Side-chain replacements in a minibinder against cyanobacterial SepF

The site addressed here on the cell division protein SepF, from Cyanophyceae, poses a problem of mixed chemistry. Aromatic and aliphatic side chains, largely carried on loops, lie among charged groups and backbone polar atoms. A binder has to cover the nonpolar surface without leaving polar groups buried and unpaired. All structures and effects on binding described here were computed, and none was measured.

Target sequence: MQTPFGDWLPEVVVFHPLRFEDAQEIVQAVRELKTAVVHAGSMDRSEAQRLIDFVAGGVSAMDGQAECLDEVTFVFAPELITLRRDVPPGASGA

Starting design, a helical minibinder of 93 residues: SRREEEALAEFKLAFAGLLQALKNKSGKPVDRVQRQVRKVLKGAKKSEEAFERQFEEAKNLVRREFGDVFSEEEIDEMFRYIREMYRRWRAAQ

A model of the two together, with the target as the first chain:
Amino acid sequence: MQTPFGDWLPEVVVFHPLRFEDAQEIVQAVRELKTAVVHAGSMDRSEAQRLIDFVAGGVSAMDGQAECLDEVTFVFAPELITLRRDVPPGASGA
Amino acid sequence: SRREEEALAEFKLAFAGLLQALKNKSGKPVDRVQRQVRKVLKGAKKSEEAFERQFEEAKNLVRREFGDVFSEEEIDEMFRYIREMYRRWRAAQ
């Protein structure tokens, strides 16, 4: 569907950070209205946790969204881009 | 509901489109407009009156700060689209 805003389309960027200092780039991407998929599986666990905490804090400060997929995999989205969790069939009671 | 959730997502996305269009065409920071957009979203969740007040302030802010890059017709078209997405969301509630 065409909008009056031109050809802009939301972007998803996949990050594979290698060190803590890569966190700023991820936060900046979300600030620029991109959705970030972050896989920190190549990092030392404690450093990966530090990076994830830093990014989560930055995203929270801008009213963004975060979903944890596993211990090293996260999705971060800006407030204006809907991040929806799909619930498996039968997960709720009746 | 799913229909309401999708309509809200489109309403939010319309504002994301506005912010990107302003930034791309002008090269100027959009932080002030983005803050006003947050107020519009909060107002929309409270009442139609709160939405309309904050929506008009957002449109006036864009006219003042981006009127050198966008014509009045372009600004009106962008905000008319946003209002239509708001109406769809309200109808889905």
């Amino acid at each position: 569907m065409q909008t009056p805003f031109g050809d802009w389309l939301p972007e998803v960027v996949v990050f594979h950070p290698l060190r803590f200092e890569d966190a700023q780039e991820i936060v900046q991407a979300v600030r620029e209205l991109k959705t970030a998929v972050v896989h920190a599986g190549s990092m030392d666990r404690s450093e990966a946790q530090r990076l994830i905490d830093f990014v989560a804090g930055g995203v929270s400060a801008m009213d963004g969204q975060a979903e944890c997929l596993d211990e090293v995999t996260f999705v971060f989205a800006p407030e204006l881009i809907t991040l929806r969790r799909d619930v498996p069939p039968g997960a709720s009671g009746a | 509901s799913r229909r309401e959730e999708e309509a809200l997502a489109e309403f939010k996305l319309a504002f994301a489109g506005l912010l990107q269009a302003l930034k791309n065409k002008s090269g100027k920071p959009v932080d002030r407009v983005q803050r006003q957009v947050r107020k519009v979203l909060k107002g929309a969740k409270k009442s139609e009156e709160a939405f309309e007040r904050q929506f008009e302030e957002a449109k006036n802010l864009v006219r003042r700060e981006f009127g050198d890059v966008f014509s009045e017709e372009e600004i009106d078209e962008m905000f008319r689209y946003i209002r239509e997405m708001y109406r769809r969301w309200r109808a889905a509630q």

Each variant was made from the best design so far and compared with it. Replaced residues always belong to the binder.

Variant 1. R38W replaced an arginine in helix 2 that formed a salt bridge with target Asp63. The predicted effect was neutral, and the starting design was kept. The tryptophan made a hydrogen bond to Asp63, which may have made up for the lost ion pair.

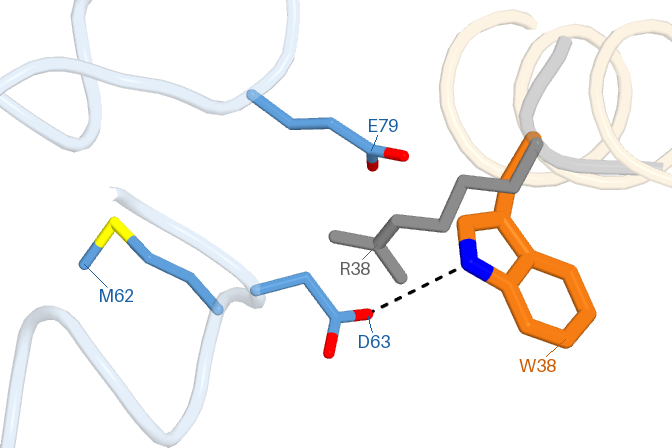
R38W beside target Met62, Asp63 and Glu79, with the old side chain in gray, the new one in orange and the target's residues in blue. Only one of the repeated predictions is pictured each time, with dashes for its possible hydrogen bonds; a bond that most other predictions lack is treated as absent in the text.

Variant 2. Arg2, at the start of helix 1, sat near the similarly charged target Arg84 and was changed by R2L. The variant scored level with the starting design and was not kept. Leucine only grazed Arg84. The repulsion it removed was probably weak, as is common between flexible side chains in water.

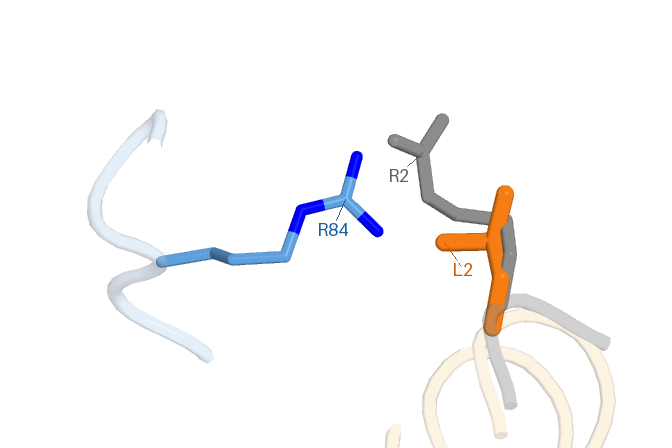
R2L and target Arg84.

Variant 3. K12V altered a lysine in helix 1 that lay against target Leu80. The predicted effect was strongly negative, and the replacement was dropped. No reliable bound arrangement emerged, so new contacts could not be read. Valine is short, branched near the backbone and unfavorable in helices, and it may have been unable to stand in for the long lysine chain.

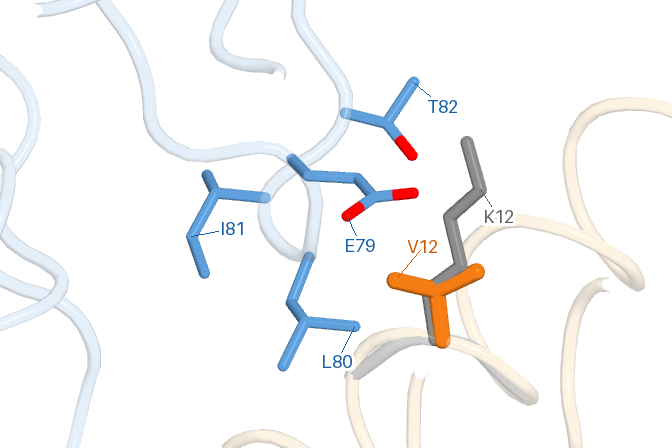
K12V, laid onto the earlier design's pose, with target Glu79, Leu80, Ile81 and Thr82.

Variant 4. G17L and Q20K were made together in helix 1, where Gly17 had only brushed target Phe5 and Trp8, and Gln20 had rested on Trp8. The pair was expected to help, and this variant became the best design so far. Leu17 lay against both aromatic rings. Lys20 met Trp8 and target Leu33 and donated a hydrogen bond to the backbone of target Glu32, while binder Leu13 lost its packing with Trp8. Fuller coverage of the rings and the added polar anchor were both plausible causes, and their shares could not be separated.

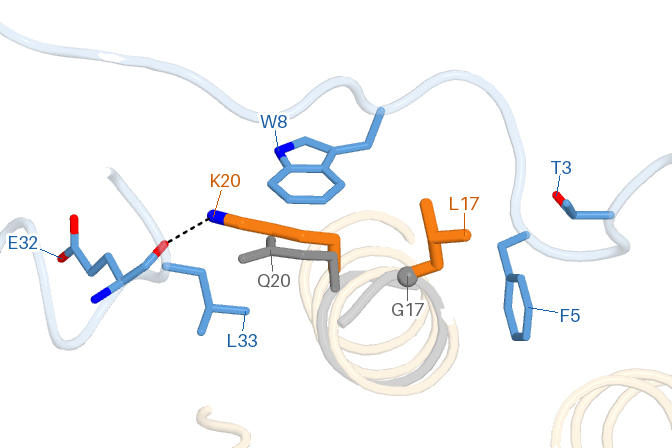
G17L and Q20K with target Phe5, Trp8, Glu32 and Leu33.

Variant 5. L17K replaced the newly introduced leucine, which rested on target Phe5 and Trp8. The variant scored above the best design so far and took its place. Lysine met the same rings, so the contacts alone did not explain the gain. Its hydrocarbon stem may have supplied the packing while its charged tip suited the nearby solvent or the ring faces.

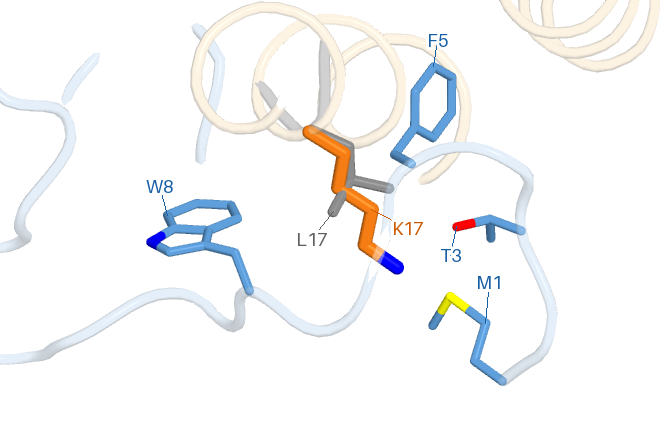
L17K with target Met1, Thr3, Phe5 and Trp8.

Variant 6. R2V changed Arg2, which still lay near the positive charge of target Arg84. It was expected neither to help nor to hurt and was not carried forward. Valine had no persistent contact with the target. Together with the leucine result, this suggested that position 2 contributed little.

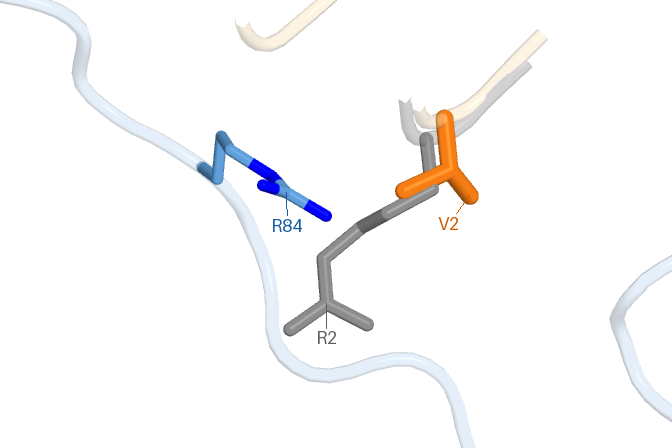
R2V and target Arg84.

Variant 7. K20Y was combined with Y81I. Lys20 had touched target Trp8 and Leu33 and bonded to the Glu32 backbone, and Tyr81, in helix 4, had covered target Pro4 and Phe5. The predicted effect was negative, and neither replacement was kept. Tyr20 retained only Trp8, Ile81 retained only Phe5, and binder Ile82 lost its contact with Phe5. The interface thinned at both positions, so either replacement could have been responsible.

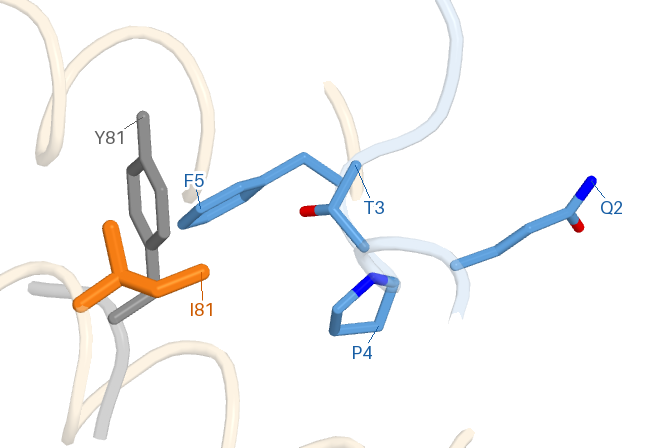
Y81I with target Gln2, Thr3, Pro4 and Phe5.

Variant 8. Glu5 in helix 1 formed a salt bridge with target Arg84 and was neutralized by E5Q. The variant scored about the same as the best design so far, which stayed in place. Glutamine made only slight contact with Arg84, and binder Arg38 lost a hydrogen bond to the backbone of target Ala61. Neither interaction appeared to be essential.

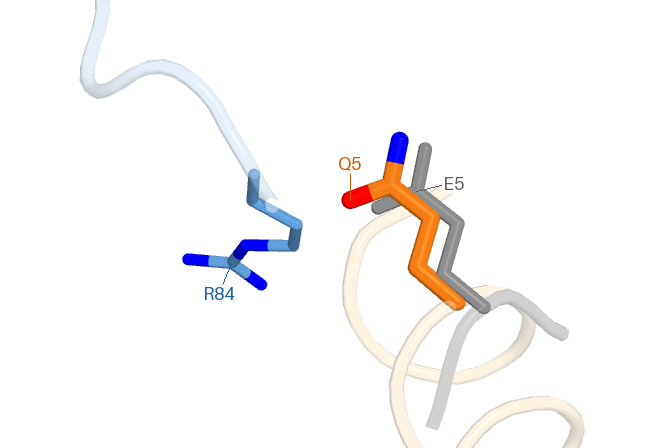
E5Q and target Arg84.

Variant 9. N24S shortened an asparagine in helix 1 that just reached target Trp8. The predicted effect was negligible, and the asparagine was retained. Serine made no lasting contact with the target, so the original touch had probably been worth little.

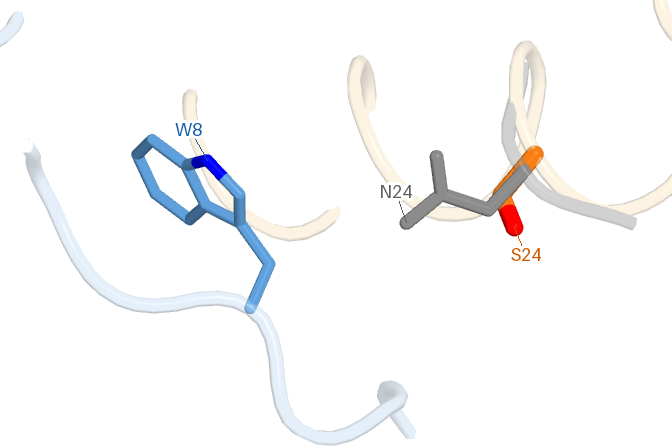
N24S and target Trp8.

Variant 10. E77Q removed the charge from a glutamate in helix 4 that lay against target Pro4. No clear benefit or harm was expected, and it was not adopted. Glutamine only skimmed Pro4. Binder Arg38 lost its contacts with target Ala61 and Met62, and binder Leu41 its contact with target Glu79, which suggested that these parts of the interface could loosen at little cost.

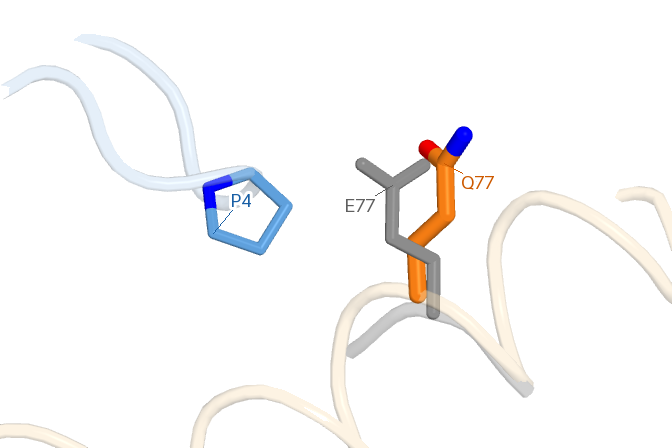
E77Q and target Pro4.

Variant 11. K12W put a large aromatic side chain in place of the lysine lying on target Leu80. The variant scored far below the best design so far and was discarded. Tryptophan still met Leu80, but contacts shifted elsewhere. Binder Leu19 left target Leu33, and binder Arg38 exchanged target Ala61 and Met62 for a salt bridge with target Glu79. The rigid ring may have displaced the binder. Taken with the valine result, this implied that position 12 needed the slender reach or the charge of lysine, and that hydrophobicity was not enough.

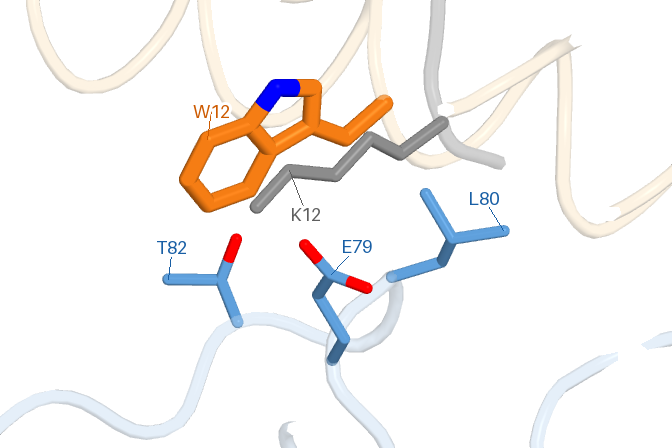
K12W with target Glu79, Leu80 and Thr82.

Variant 12. L13N changed a leucine in helix 1 that lightly touched target Trp8, Pro10, Leu80 and Ile81. It was expected to hurt severely, and the leucine was kept. Asparagine made faint contact with target Leu80, Ile81 and Thr82, and binder Arg38 lost its bond to the target Ala61 backbone. These small changes did not account for the size of the loss. A polar amide may have been costly in such nonpolar surroundings, and asparagine also supports a helix less well than leucine.

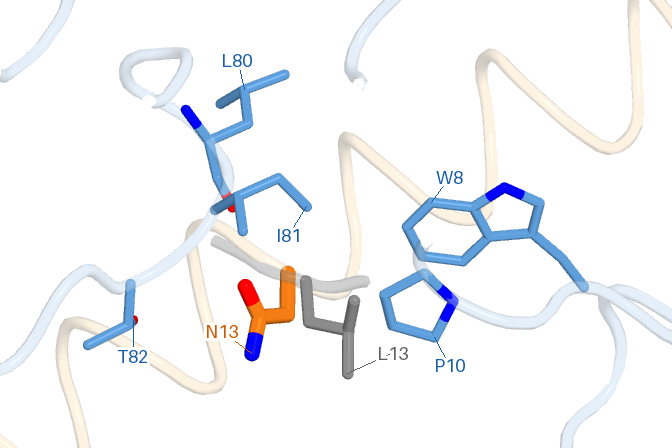
L13N with target Trp8, Pro10, Leu80, Ile81 and Thr82.

Variant 13. Ala16 in helix 1 sat against both target Trp8 and Leu80 and was enlarged by A16V. The predicted effect was strongly negative, so the alanine stayed. Valine kept those partners and also reached target Ile81. Binder Leu13 regained its packing with Trp8, while binder Ile82 lost target Phe5. The methyl group of alanine had probably filled the available space already, so that a branched side chain strained the fit.

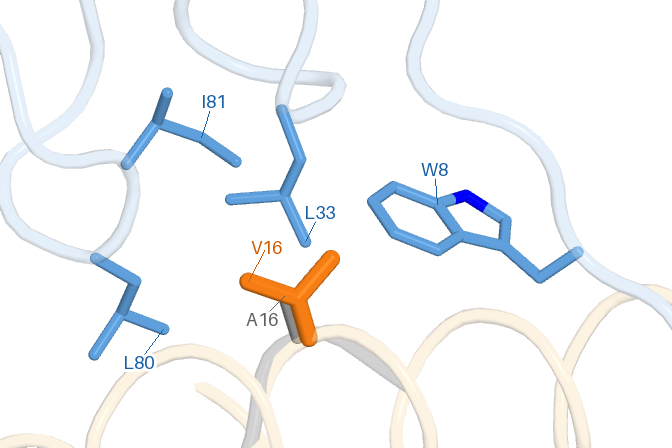
A16V with target Trp8, Leu33, Leu80 and Ile81.

Variant 14. E5R and K17E reversed two charges in helix 1. Glu5 had paired with target Arg84, and Lys17 had lain across target Phe5 and Trp8. This variant scored below the best design so far and was set aside. Arg5 placed a positive charge near Arg84, binder Arg2 was no longer close to that residue, and Glu17 still touched both rings. Since E5Q had been neutral, losing the salt bridge was an unlikely cause by itself. New repulsion, a carboxylate beside the aromatic rings, or both could have been responsible.

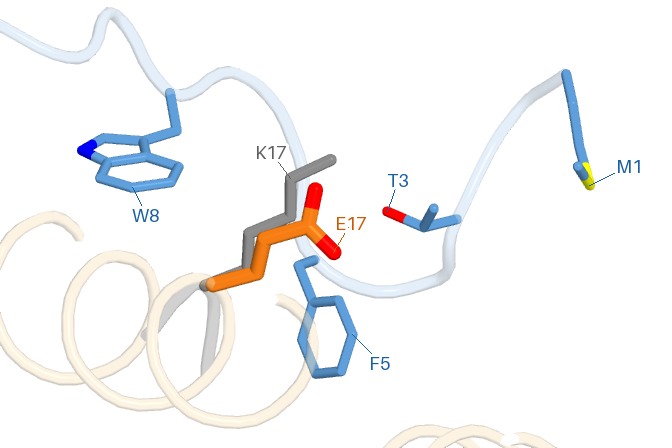
K17E with target Met1, Thr3, Phe5 and Trp8.

Variant 15. A16I introduced isoleucine where alanine nestled against target Trp8 and Leu80. The variant scored far below the best design so far and was not retained. Isoleucine additionally reached target Leu33 and Ile81, and binder Leu13 again settled on Trp8. However, binder Ala9 lost target Thr82, and binder Lys17 lost Trp8. As with valine, the extra bulk seemed to prevent helix 1 from seating properly, even though the residue itself touched more of the target.

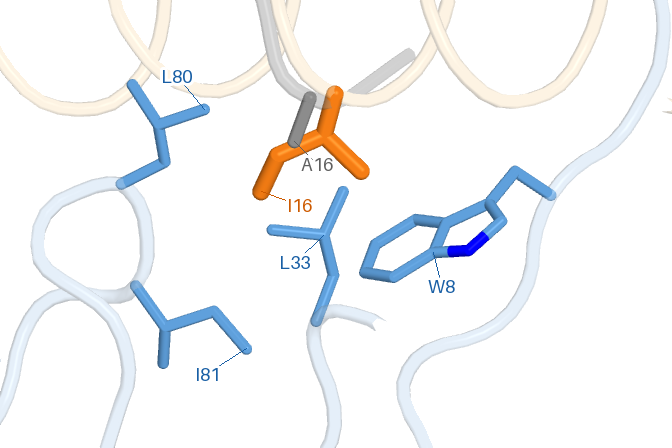
A16I with target Trp8, Leu33, Leu80 and Ile81.

Variant 16. A21E replaced an alanine in helix 1 that contacted target Phe5. The predicted effect was positive, and the variant became the best design so far. Glutamate preserved the Phe5 contact and added a hydrogen bond to the backbone of target Gly6. Its stem apparently did the nonpolar work of alanine while its carboxylate secured the target's N-terminal loop.

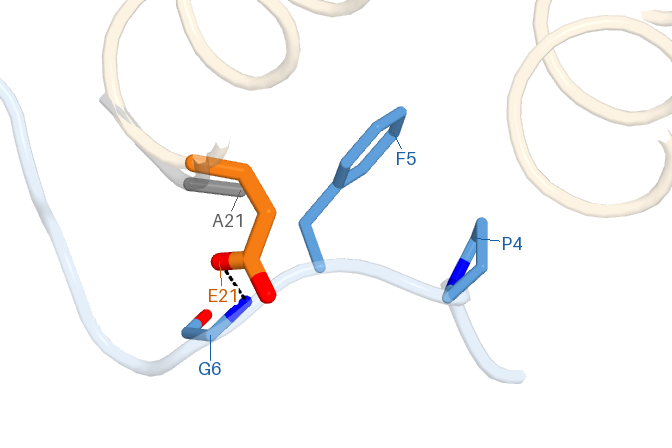
A21E with target Pro4, Phe5 and Gly6.

Variant 17. L41N made a polar residue of a leucine in helix 2 that rested against target Glu79 and Leu80. The variant scored on a par with the best design so far and was not taken forward. Asparagine kept only marginal contact with either residue, which suggested that this packing was dispensable.

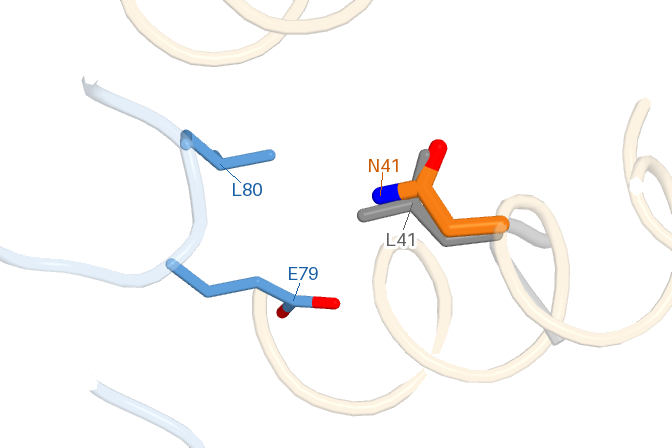
L41N with target Glu79 and Leu80.

Variant 18. K39R exchanged one basic residue for another at a position in helix 2 with no consistent target contact. The predicted effect was neutral, and the lysine remained. Arginine also failed to engage the target, as would be expected of a conservative change away from the interface.

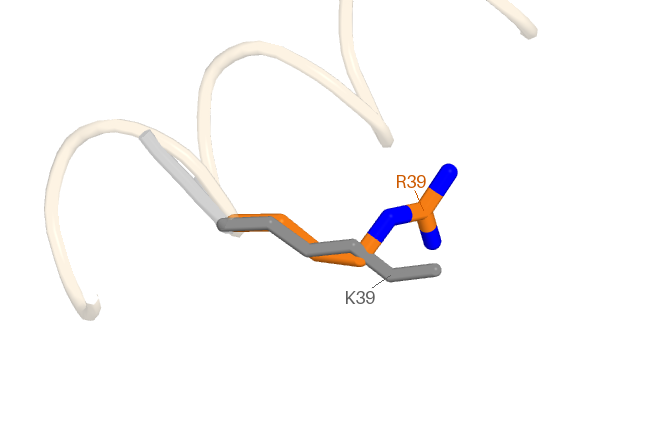
K39R, with no target residue close enough to be drawn.

Variant 19. V37D was paired with Y81L. Val37 in helix 2 had contacted target Leu80, and Tyr81 had spread over target Met1, Thr3, Pro4 and Phe5. The combination was expected to hurt greatly, and neither replacement was kept. The complex could not be modelled with confidence. A carboxylate next to Leu80 and the loss of the broad tyrosine ring were both credible causes, but neither was tested alone.

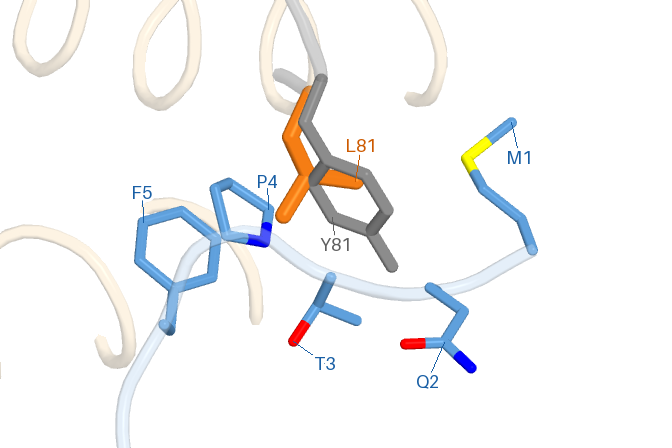
Y81L, laid onto the earlier design's pose, with target Met1, Gln2, Thr3, Pro4 and Phe5.

The best design overall was variant 16, which differed from the start by G17K, Q20K and A21E, all in helix 1. It scored far above the starting design, and its interface was predicted with confidence.

Final design: SRREEEALAEFKLAFAKLLKELKNKSGKPVDRVQRQVRKVLKGAKKSEEAFERQFEEAKNLVRREFGDVFSEEEIDEMFRYIREMYRRWRAAQ

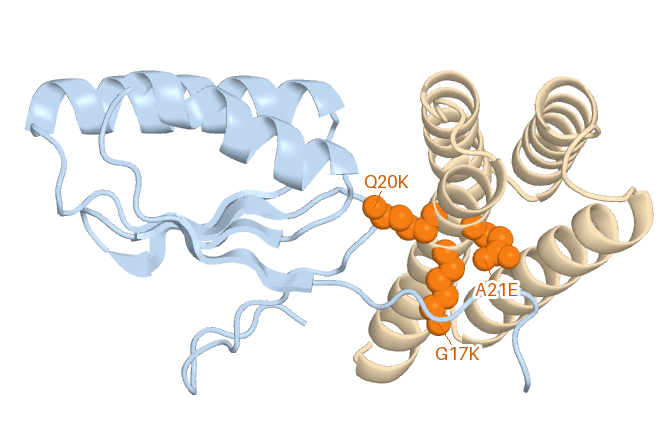
The final complex, with the target in pale blue, the binder in pale orange and the side chains that differ from the start as orange spheres.

The predictions favored a binder that covered target Phe5, Trp8 and Leu80, chiefly with helix 1. Near the aromatic rings they favored long side chains whose stems could pack while their charged ends remained free for water or the target's backbone. Binder Lys17 lay over Phe5 and Trp8, and Glu21 touched Phe5 and bonded to target Gly6. Lys20 joined Trp8 and Leu33 to a backbone bond with target Glu32, although it was never tested alone.

Near target Leu80 the predicted requirements were strict. They favored lysine at binder position 12, which in the final model also bonded to the backbone of target Glu79, together with nonpolar leucine at 13 and small alanine at 16. Binder Val37 on Leu80 and Tyr81 on the target's N-terminal loop also appeared worth keeping, on the weaker evidence of paired replacements. Phe15, Leu18, Leu19, Met78 and Ile82 of the binder supplied further nonpolar contacts but were not varied.

The predictions argued against branched bulk at position 16, valine or tryptophan at 12, asparagine at 13, and reversing the charges at 5 and 17 together. Single replacements at binder positions 2, 5, 24, 38, 39, 41 and 77 made little difference, including those that removed salt bridges. Predicted binding appeared to depend more on a close fit to the target's nonpolar residues and on hydrogen bonds to its backbone than on pairing its charges.